The target is a RelE/ParE family toxin from a type II toxin-antitoxin system of Actinomycetes. Its binding site centres on a helix that is rich in charged residues along one stretch and more hydrophobic farther on, flanked by strands and a loop.

Target sequence: MSDAWTWHFNPDFDHVAAGLPLEVVSEVERLAEQLAVLGDTAAAAGRGSSHGDGLRTLDIFGGRGFFVYIAMDRMRMIFIVRVVWPH

The binder is an antibody Fv with a heavy chain (HC) and a light chain (LC).

Starting sequences: VH: QVQLVQSGAEVKKPGASVKVSCKASGYTFTDYTINWMRQAPGQGLEWMGWIIPRLGIAKYADKFQGRVTFTLDTSISTAYMELSRLRSDDTAVYYCAREEDGYGGALAYWGQGTLVTVSS VL: DVVMTQSPLSLPVTLGQPASISCRSSQSLVSKFGFNRLHWYLQKPGQSPQLLIYKGSYRASGVPDRFSGSGSGTDFTLKISRVEAEDVGVYYCMQSLQLPRTFGQGTKLEIK

This is the structural model for those sequences.
């Protein structure tokens, strides 16, 4: 438990994911779980931001949408900070 | 159409290793997680682990940790499962399967299976 | 590990009659944000498993509407409204919430 990584919507579900189709939320949740399993290599899964702020991006549904996350190594947490679904 | 084609049946002696291939076609290989399962004769299905092709990072069920290795050759869209120090209770049909986006981890596409027989 | 318990393990059914298969998990299969991580597969004789139902209740592509899934949490049910000869095989539930992923023991459906 204590050495396992966890994941969270930041600041919370409502700010990040409210109003999205259920299958989009389900897919983000699934990928966030995989990022938590990756742990200290989770940042390598996504593409980097234009600045060294630690933000990473992963496509969903073949690029029809994406989400932005940050992997907080010391906390062993993945924070999902934005989901973009332009449909 | 999405297709997973596995290598042919193998007969092995106890103590040997086996390497099963799973060639993917009909989709972008690096976009989807590959799971490996096995099924002993007359028995149920057992999950062995999964691998993420983009990163080549694998997770193994604890039961197989130390004996199984998942690898990839992305240039030919092929995943591999190698099981070492074989014993008679490793006799099973081995399956690769691909997860589907939006399906919550469900396995929508399966290879045809590869029978591995371990006999002394 | 999450234990998946199916009942019955053997299910003889008269052609054209309904069938019902239960799957119970040792822990809740509801994800952090409310999605059932429970899936149903059919393995016809001599074939690979095929996905029937995902996330508890959604039919996979090409699956006839006589198949339905219901339930939540720890108790899930697969129903076939009218059994056909092509439905013969072993049905498995699988959970994808916790690692390792685990399957039920299987339910063998056969025409009596």
């Amino acid at each position: 438990m204590s050495d396992a990584w966890t994941w969270h919507f930041n600041p919370d579900f409502d700010h990040v994911a409210a109003g999205l189709p259920l299958e989009v939320v389900s897919e983000v949740e699934r990928l966030a779980e995989q990022l938590a399993v990756l742990g200290d290599t989770a940042a390598a899964a996504g593409r980097g931001s234009s600045h060294g702020d630690g933000l990473r991006t992963l496509d969903i549904f073949g690029g029809r949408g994406f989400f932005v996350y940050i992997a907080m190594d010391r906390m062993r947490m993945i924070f999902i900070v934005r989901v973009v679904w332009p449909h | 159409q999405v297709q997973l084609v596995q290598s042919g049946a193998e007969v092995k002696k106890p103590g040997a290793s086996v390497k099963v291939s799973c060639k993917a076609s009909g989709y972008t290989f690096t976009d989807y997680t590959i799971n490996w399962m096995r099924q002993a004769p007359g028995q149920g299905l057992e999950w062995m682990g999964w691998i993420i092709p983009r990163l080549g990072i694998a997770k193994y069920a604890d039961k197989f940790q130390g004996r199984v290795t998942f690898t990839l050759d992305t240039s030919i869209s092929t995943a591999y499962m190698e099981l070492s120090r074989l014993r008679s209770d490793d006799t099973a049909v081995y399956y690769c399967a691909r997860e589907e986006d939006g399906y919550g981890g469900a396995l929508a596409y399966w290879g045809q299976g590869t029978l591995v027989t371990v006999s002394s | 590990d999450v234990v998946m318990t199916q009942s019955p393990l053997s299910l003889p059914v008269t052609l054209g009659q309904p069938a019902s298969i239960s799957c119970r998990s040792s822990q809740s299969l509801v994800s952090k944000f409310g999605f059932n991580r429970l899936h149903w597969y059919l393995q016809k004789p001599g074939q690979s498993p095929q996905l029937l139902i995902y996330k508890g209740s959604y039919r996979a592509s090409g699956v006839p509407d006589r198949f339905s899934g219901s339930g939540s949490g720890t108790d899930f049910t697969l129903k076939i409204s009218r059994v056909e000869a092509e439905d013969v095989g072993v049905y498995y539930c699988m959970q994808s919430l916790q690692l390792p992923r685990t399957f039920g023991q299987g339910t063998k459906l056969e025409i009596k």

All structures and outcomes here are computed predictions, not assay results. Numbering is sequential along each chain rather than by an antibody scheme, and residues without a chain label belong to the target. Each round modifies the reference, the best design so far, and is compared with it.

## Round 1: HC 31 and 57

HC aspartate 31 changes to tyrosine and HC isoleucine 57 to alanine. The aspartate has no steady contact, while the isoleucine rests against Leu38. The pair is predicted to favor complex formation by a large margin and becomes the reference.

HC Tyr31 reaches Gly62 and HC Ala57 still meets Leu38, although HC Asp101 loses its salt bridge to Arg30. Added aromatic packing may help, but neither substitution can be credited alone.

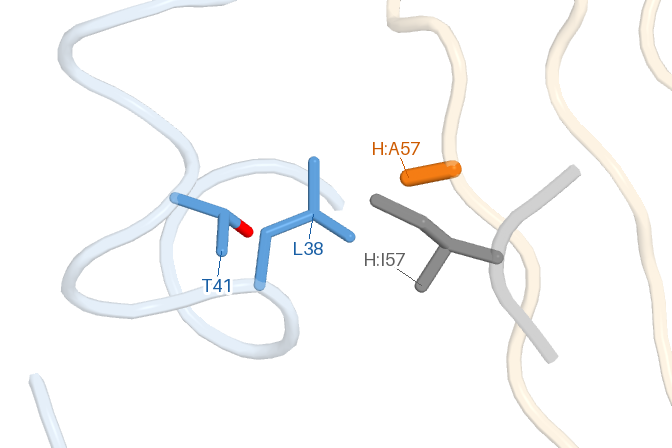
HC isoleucine 57 to alanine beside Leu38 and Thr41, with the old side chain gray, the new one orange and target residues blue. Only one of the repeated predictions is pictured each time, with dashes for its possible hydrogen bonds; the discussion ignores those that don't recur across predictions.

## Round 2: HC 99 and LC 37

HC glutamate 99, salt-bridged to Arg30, changes to threonine. LC arginine 37, which pairs with Glu29 and Glu33 and lies against Arg30, changes to aspartate. The computed effect on binding is a probable impairment, and a large one, so the reference stays.

No reliable binding geometry emerges. Removing complementary charges while placing a carboxylate near the target's glutamates is a plausible cause.

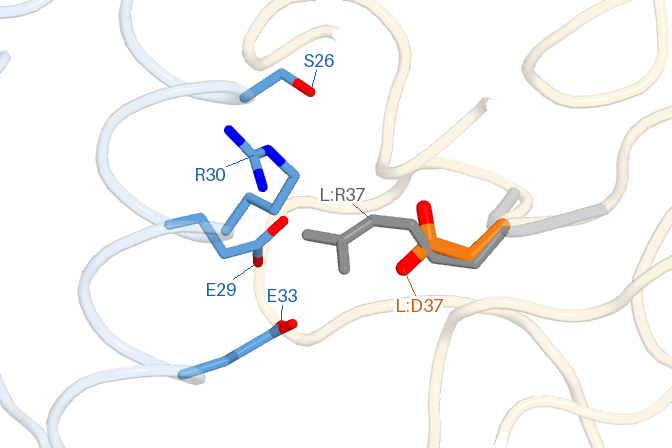
LC arginine 37 to aspartate, overlaid on the earlier pose, with Ser26, Glu29, Arg30 and Glu33.

## Round 3: HC 53, HC 55 and LC 34

HC proline 53 changes to threonine, HC leucine 55 to phenylalanine and LC glycine 34 to arginine. Only the leucine has steady contacts, with Leu35, Leu38, Ala45 and Leu58. The predicted outcome is a loss of binding, and the set is dropped.

The binder shifts. HC Phe55 keeps only Leu38 and Ala45, LC Arg34 meets Phe13, and HC Thr53 has no steady partner. Among other exchanges, HC Arg54 loses a hydrogen bond to the Asp59 backbone. Replacing the rigid proline may reshape its loop.

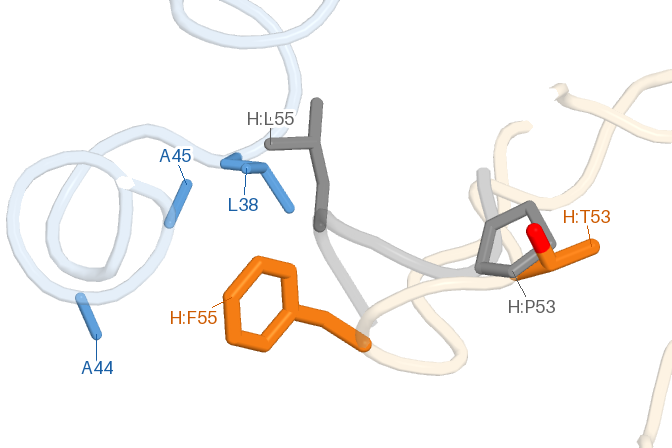
HC leucine 55 to phenylalanine and HC proline 53 to threonine near Leu38, Ala44 and Ala45, with the old binder overlaid on the new pose.

## Round 4: HC 55

HC leucine 55, in the same hydrophobic patch, changes to phenylalanine alone. Relative to the reference, the variant is expected to bind about the same, and it is not kept.

The ring retains the leucine's partners and adds Gln34, while HC Ala57 loses Leu38. The patch appears to accept either side chain.

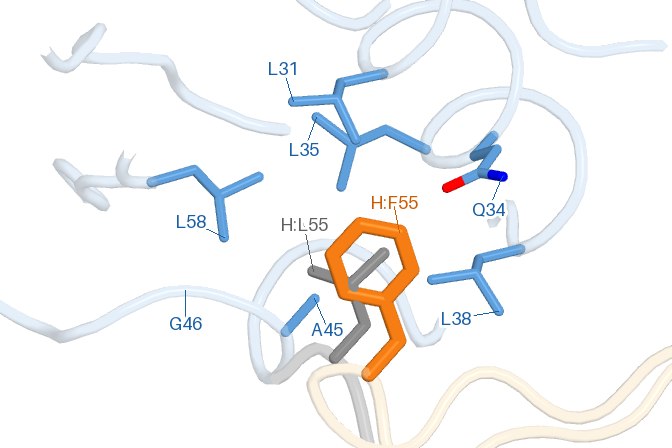
HC leucine 55 to phenylalanine among Leu31, Gln34, Leu35, Leu38, Ala45, Gly46 and Leu58.

## Round 5: HC 102 and LC 37

HC glycine 102, whose backbone hydrogen-bonds to Glu27, changes to threonine. LC arginine 37, the partner of Glu29 and Glu33, changes to leucine. As modelled, the pair strongly disfavors complex formation and is discarded.

The binder cannot be placed with confidence. Leucine offers the glutamates no countercharge, and threonine may constrain the HC loop; either could contribute.

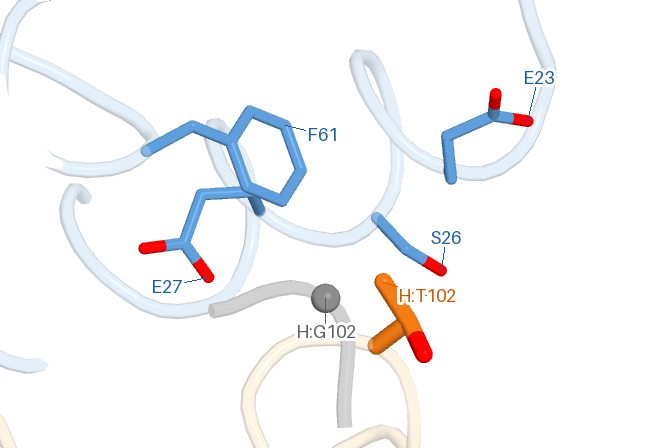
HC glycine 102 to threonine with Glu23, Ser26, Glu27 and Phe61.

## Round 6: LC 34

LC glycine 34, which has no steady contact, changes to arginine alone. For predicted binding, this is probably a wash, and the reference stands.

The arginine finds no lasting partner either. Together with round 4, this suggests that the loss in round 3 arises from HC Thr53 or from the combination.

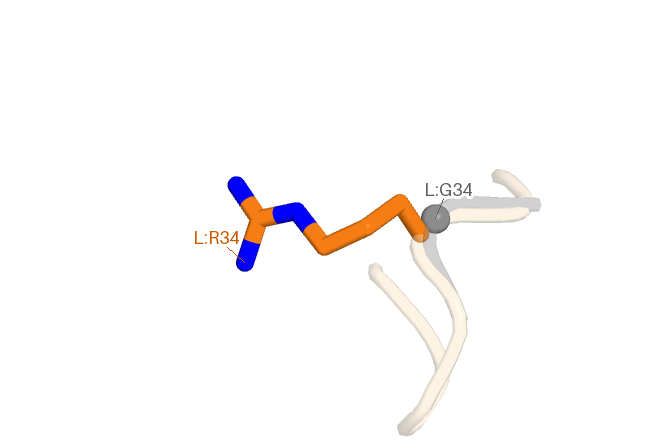
LC glycine 34 to arginine, with no target residue near enough to draw.

## Round 7: HC 32, 52 and 101

HC tyrosine 32, which grazes Gly62, changes to glutamine, and HC isoleucine 52, against Gln34, to tyrosine. HC aspartate 101 changes to tryptophan; the aspartate sits near Glu27, touches Phe61 and hydrogen-bonds to the backbone of Phe61 and Gly62. The predicted outcome is a large loss of binding, and none is kept.

No dependable pose results. Crowding by the larger rings and lost hydrogen bonds are possible reasons, but no contacts confirm them.

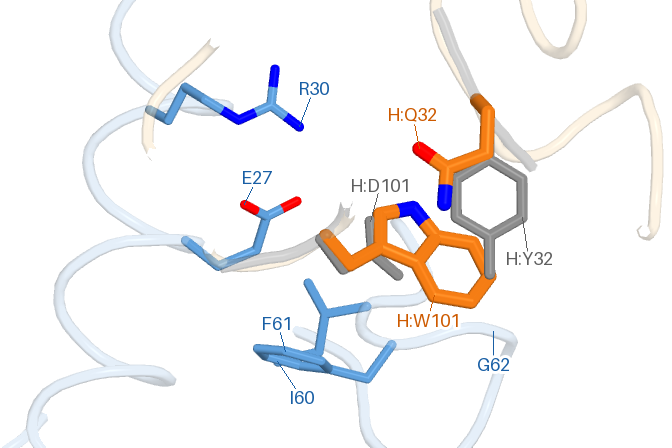
HC aspartate 101 to tryptophan and HC tyrosine 32 to glutamine, overlaid on the earlier pose, with Glu27, Arg30, Ile60, Phe61 and Gly62.

## Round 8: HC 55, HC 101 and LC 33

HC leucine 55, in the hydrophobic patch, changes to phenylalanine, and HC aspartate 101, at the Phe61 loop, to glutamate. LC phenylalanine 33, which contacts Trp7, Phe9, Phe13 and Glu29, changes to glycine. Relative to the reference, the variant is predicted to bind better, and all three substitutions carry forward.

HC Phe55 trades Leu35 for Gln34. HC Glu101 lies against Phe61 and the like-charged Glu27, keeping the hydrogen bond to the Phe61 backbone. LC Gly33 preserves only a backbone hydrogen bond to Glu29, while LC Lys32 gains Phe9 but loses its bond to Trp7. HC Tyr31 and HC Ala57 lose their contacts. These exchanges do not readily explain the gain.

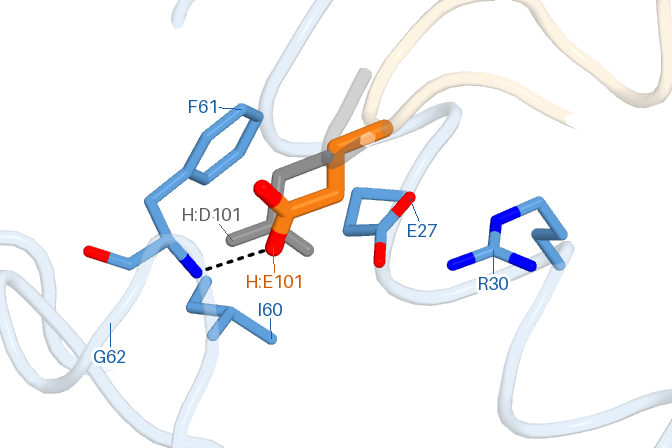
HC aspartate 101 to glutamate with Glu27, Arg30, Ile60, Phe61 and Gly62.

## Round 9: HC 52 and 54

HC isoleucine 52, against Gln34, changes to tyrosine. HC arginine 54, which only brushes Leu31, Leu58 and Asp59, changes to alanine. The pair is expected to disfavor complex formation severely and is set aside.

HC Tyr52 touches both Leu31 and Gln34, and nearby packing increases, while HC Ala54 has no steady contact. The contacts leave the loss unexplained, though the arginine's charge may matter near Asp59.

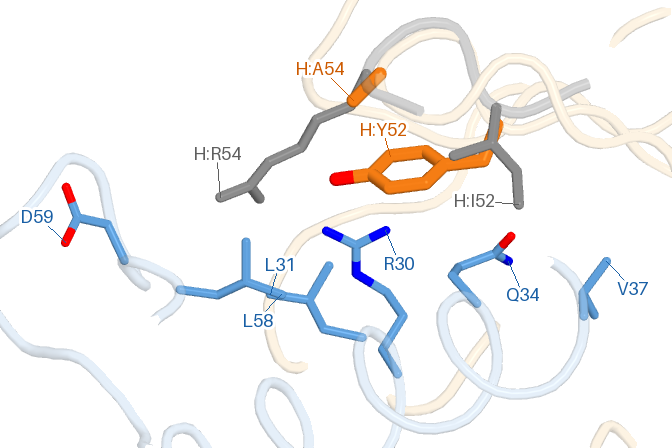
HC isoleucine 52 to tyrosine and HC arginine 54 to alanine with Arg30, Leu31, Gln34, Val37, Leu58 and Asp59.

## Round 10: HC 52, 54 and 104

HC isoleucine 52, on Gln34, changes to histidine; HC arginine 54, near Asp59, to leucine; and HC glycine 104, grazing Ser26, to serine. The modelled effect on binding is a major impairment, and the reference holds.

HC His52 hydrogen-bonds to Gln34 and HC Ser104 to Ser26, while HC Leu54 has no steady partner. The new bonds may not repay the cost of stripping water from polar groups, and the arginine is again missing.

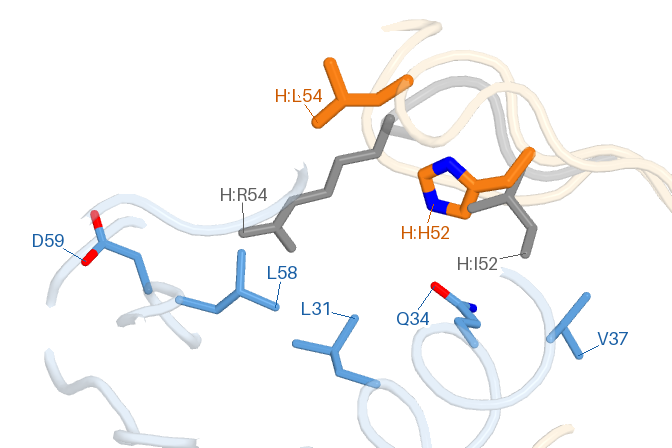
HC isoleucine 52 to histidine and HC arginine 54 to leucine with Leu31, Gln34, Val37, Leu58 and Asp59.

## Round 11: LC 34

LC glycine 34, still without a steady contact, changes to arginine, now in the round 8 design. The predicted outcome is a gain in binding, and the variant becomes the reference.

LC Arg34 lies against Phe13 and forms a salt bridge with Asp14. Among other adjustments, HC Thr33 meets Gln34, LC Tyr58 meets Leu22 and LC Lys32 regains its bond to Trp7. Since the same substitution is neutral in round 6, context evidently matters: removing the neighbouring LC Phe33 ring may let the arginine settle within reach of Asp14.

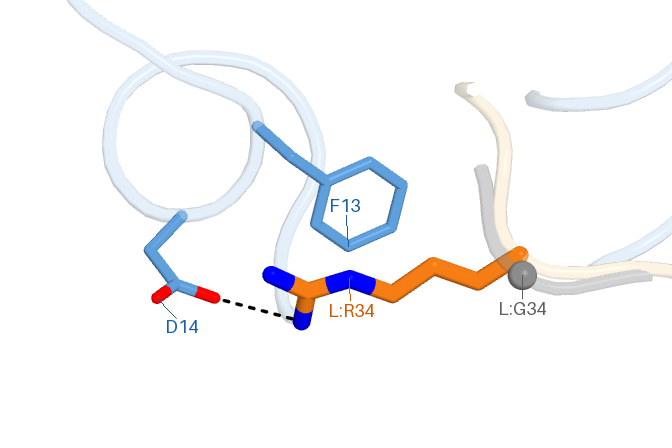
LC glycine 34 to arginine with Phe13 and Asp14.

## Round 12: HC 101

HC glutamate 101, which touches Glu27 and Phe61 and hydrogen-bonds to the latter's backbone, changes to lysine. Relative to the reference, the variant is predicted to bind worse and is dropped.

HC Lys101 keeps the packing but loses the hydrogen bond. An acceptor for that backbone seems to be worth more than a charge complementary to Glu27.

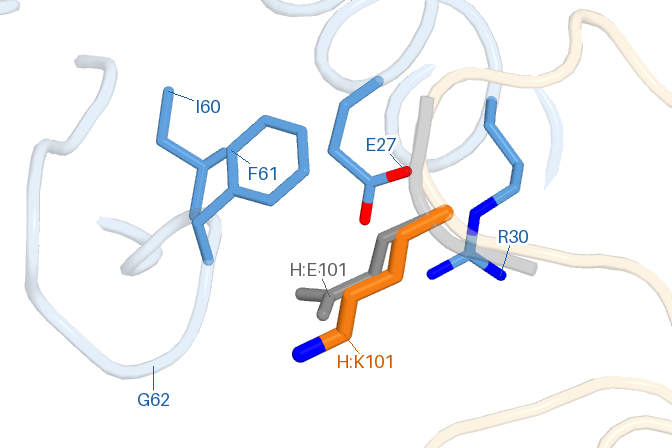
HC glutamate 101 to lysine with Glu27, Arg30, Ile60, Phe61 and Gly62.

## Round 13: LC 35

LC phenylalanine 35, which covers Leu22, Ser26 and Glu29, changes to arginine. As modelled, this disfavors complex formation, so the phenylalanine stays.

LC Arg35 retains only Leu22 and forms no salt bridge. A flat hydrophobic ring probably fits this helical surface better than a flexible charged chain.

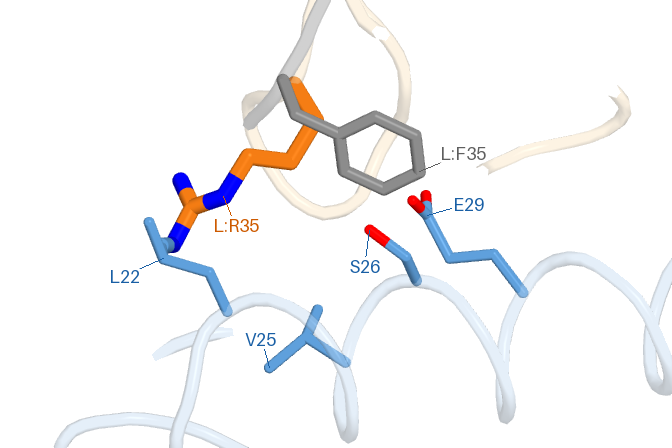
LC phenylalanine 35 to arginine with Leu22, Val25, Ser26 and Glu29.

## Round 14: HC 54 and 104

HC arginine 54 changes to valine and HC glycine 104 to histidine. The arginine skims Leu31, Leu58 and Asp59, and the glycine Ser26. The computed effect on binding is a steep impairment, and neither is retained.

The complex has no trustworthy geometry. Histidine may not fit where glycine does, or the arginine may contribute more than its light contacts imply.

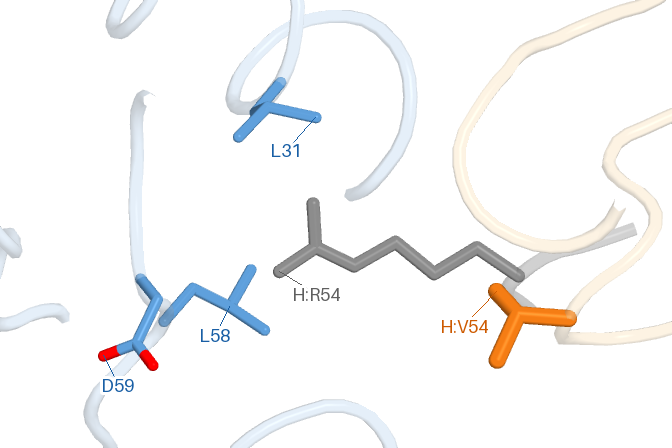
HC arginine 54 to valine, overlaid on the earlier pose, with Leu31, Leu58 and Asp59.

## Round 15: HC 33, HC 55 and LC 33

HC threonine 33, on Gln34, changes to tyrosine, and HC phenylalanine 55, on Gln34, Leu38 and Ala45, to tryptophan. LC glycine 33, bonded through its backbone to Glu29, changes to proline. The predicted outcome is a large loss of binding, leaving the reference unchanged.

The binder's placement is uncertain. Proline lacks the amide hydrogen that the Glu29 bond presumably needs, and the larger rings may crowd Gln34.

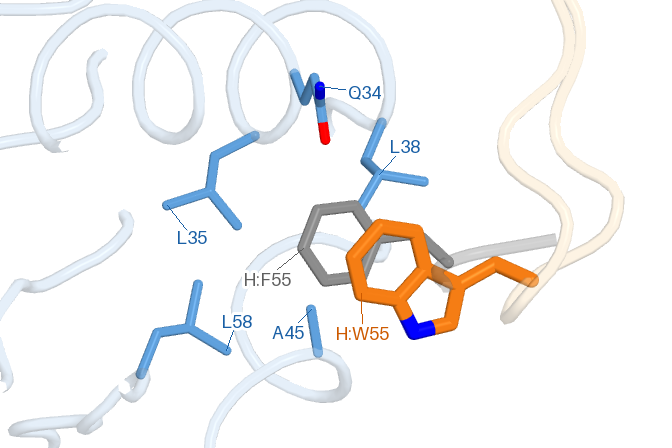
HC phenylalanine 55 to tryptophan, overlaid on the earlier pose, with Gln34, Leu35, Leu38, Ala45 and Leu58.

## Round 16: HC 101 and 102

HC glutamate 101, hydrogen-bonded to the Phe61 backbone, changes to tyrosine. HC glycine 102, whose backbone bonds to Glu27, changes to threonine. Relative to the reference, the variant is expected to bind worse and is not kept.

HC Tyr101 contacts Glu27, Arg30 and Phe61, and HC Thr102 contacts Glu23 and Phe61, but both hydrogen bonds disappear. The extra packing apparently does not replace them.

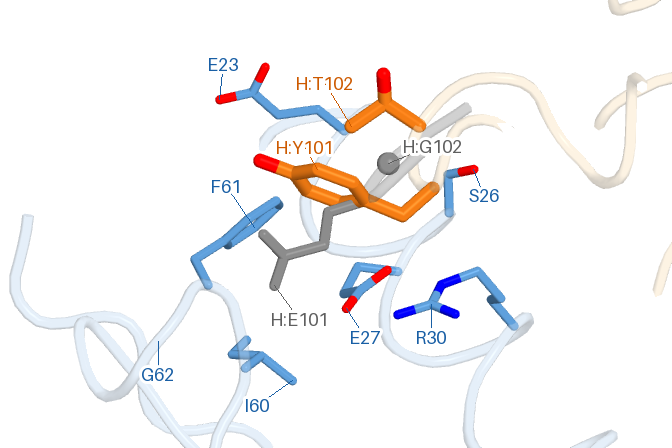
HC glutamate 101 to tyrosine and HC glycine 102 to threonine with Glu23, Ser26, Glu27, Arg30, Ile60, Phe61 and Gly62.

## What the target asks of a binder

The best design is that of round 11, predicted to bind far better than the start, with a confidently modelled interface. It carries HC Tyr31, HC Phe55, HC Ala57, HC Glu101, LC Gly33 and LC Arg34.

Final sequences: VH: QVQLVQSGAEVKKPGASVKVSCKASGYTFTYYTINWMRQAPGQGLEWMGWIIPRFGAAKYADKFQGRVTFTLDTSISTAYMELSRLRSDDTAVYYCAREEEGYGGALAYWGQGTLVTVSS VL: DVVMTQSPLSLPVTLGQPASISCRSSQSLVSKGRFNRLHWYLQKPGQSPQLLIYKGSYRASGVPDRFSGSGSGTDFTLKISRVEAEDVGVYYCMQSLQLPRTFGQGTKLEIK

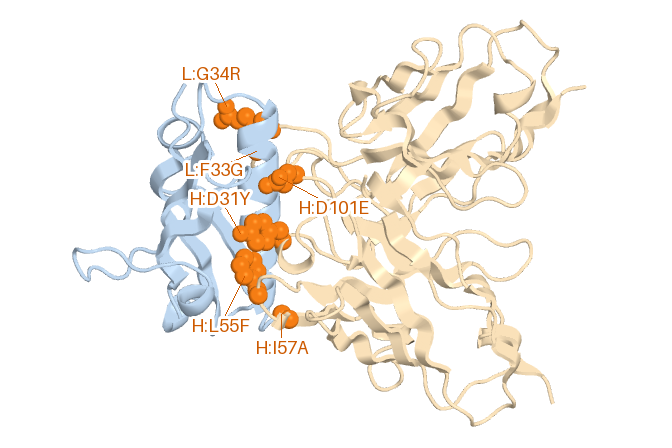
The whole final complex, with the target pale blue, the binder pale orange and side chains that differ from the start as orange spheres.

The predictions favor matched charges: LC Arg37 for Glu29 and Glu33, HC Glu99 for Arg30, and LC Arg34 for Asp14, the last seen to help only in a design with LC Gly33. They also favor a carboxylate at HC 101 for the Phe61 backbone, and backbone hydrogen bonds from HC Gly102 to Glu27 and from LC 33 to Glu29.

For packing, they favor phenylalanine at LC 35 over Leu22 and Ser26, leucine or phenylalanine at HC 55 against Leu38 and Ala45, and isoleucine at HC 52 beside Gln34 and Val37.

They disfavor lysine at HC 101 and arginine at LC 35. They also argue against removing the central salt bridges, adding bulky rings around Gln34, or replacing HC Ile52, HC Pro53, HC Arg54, HC Gly102 or HC Gly104, although this evidence comes only from combined substitutions. On this surface, preserving well-placed polar interactions appears to matter more than adding contacts.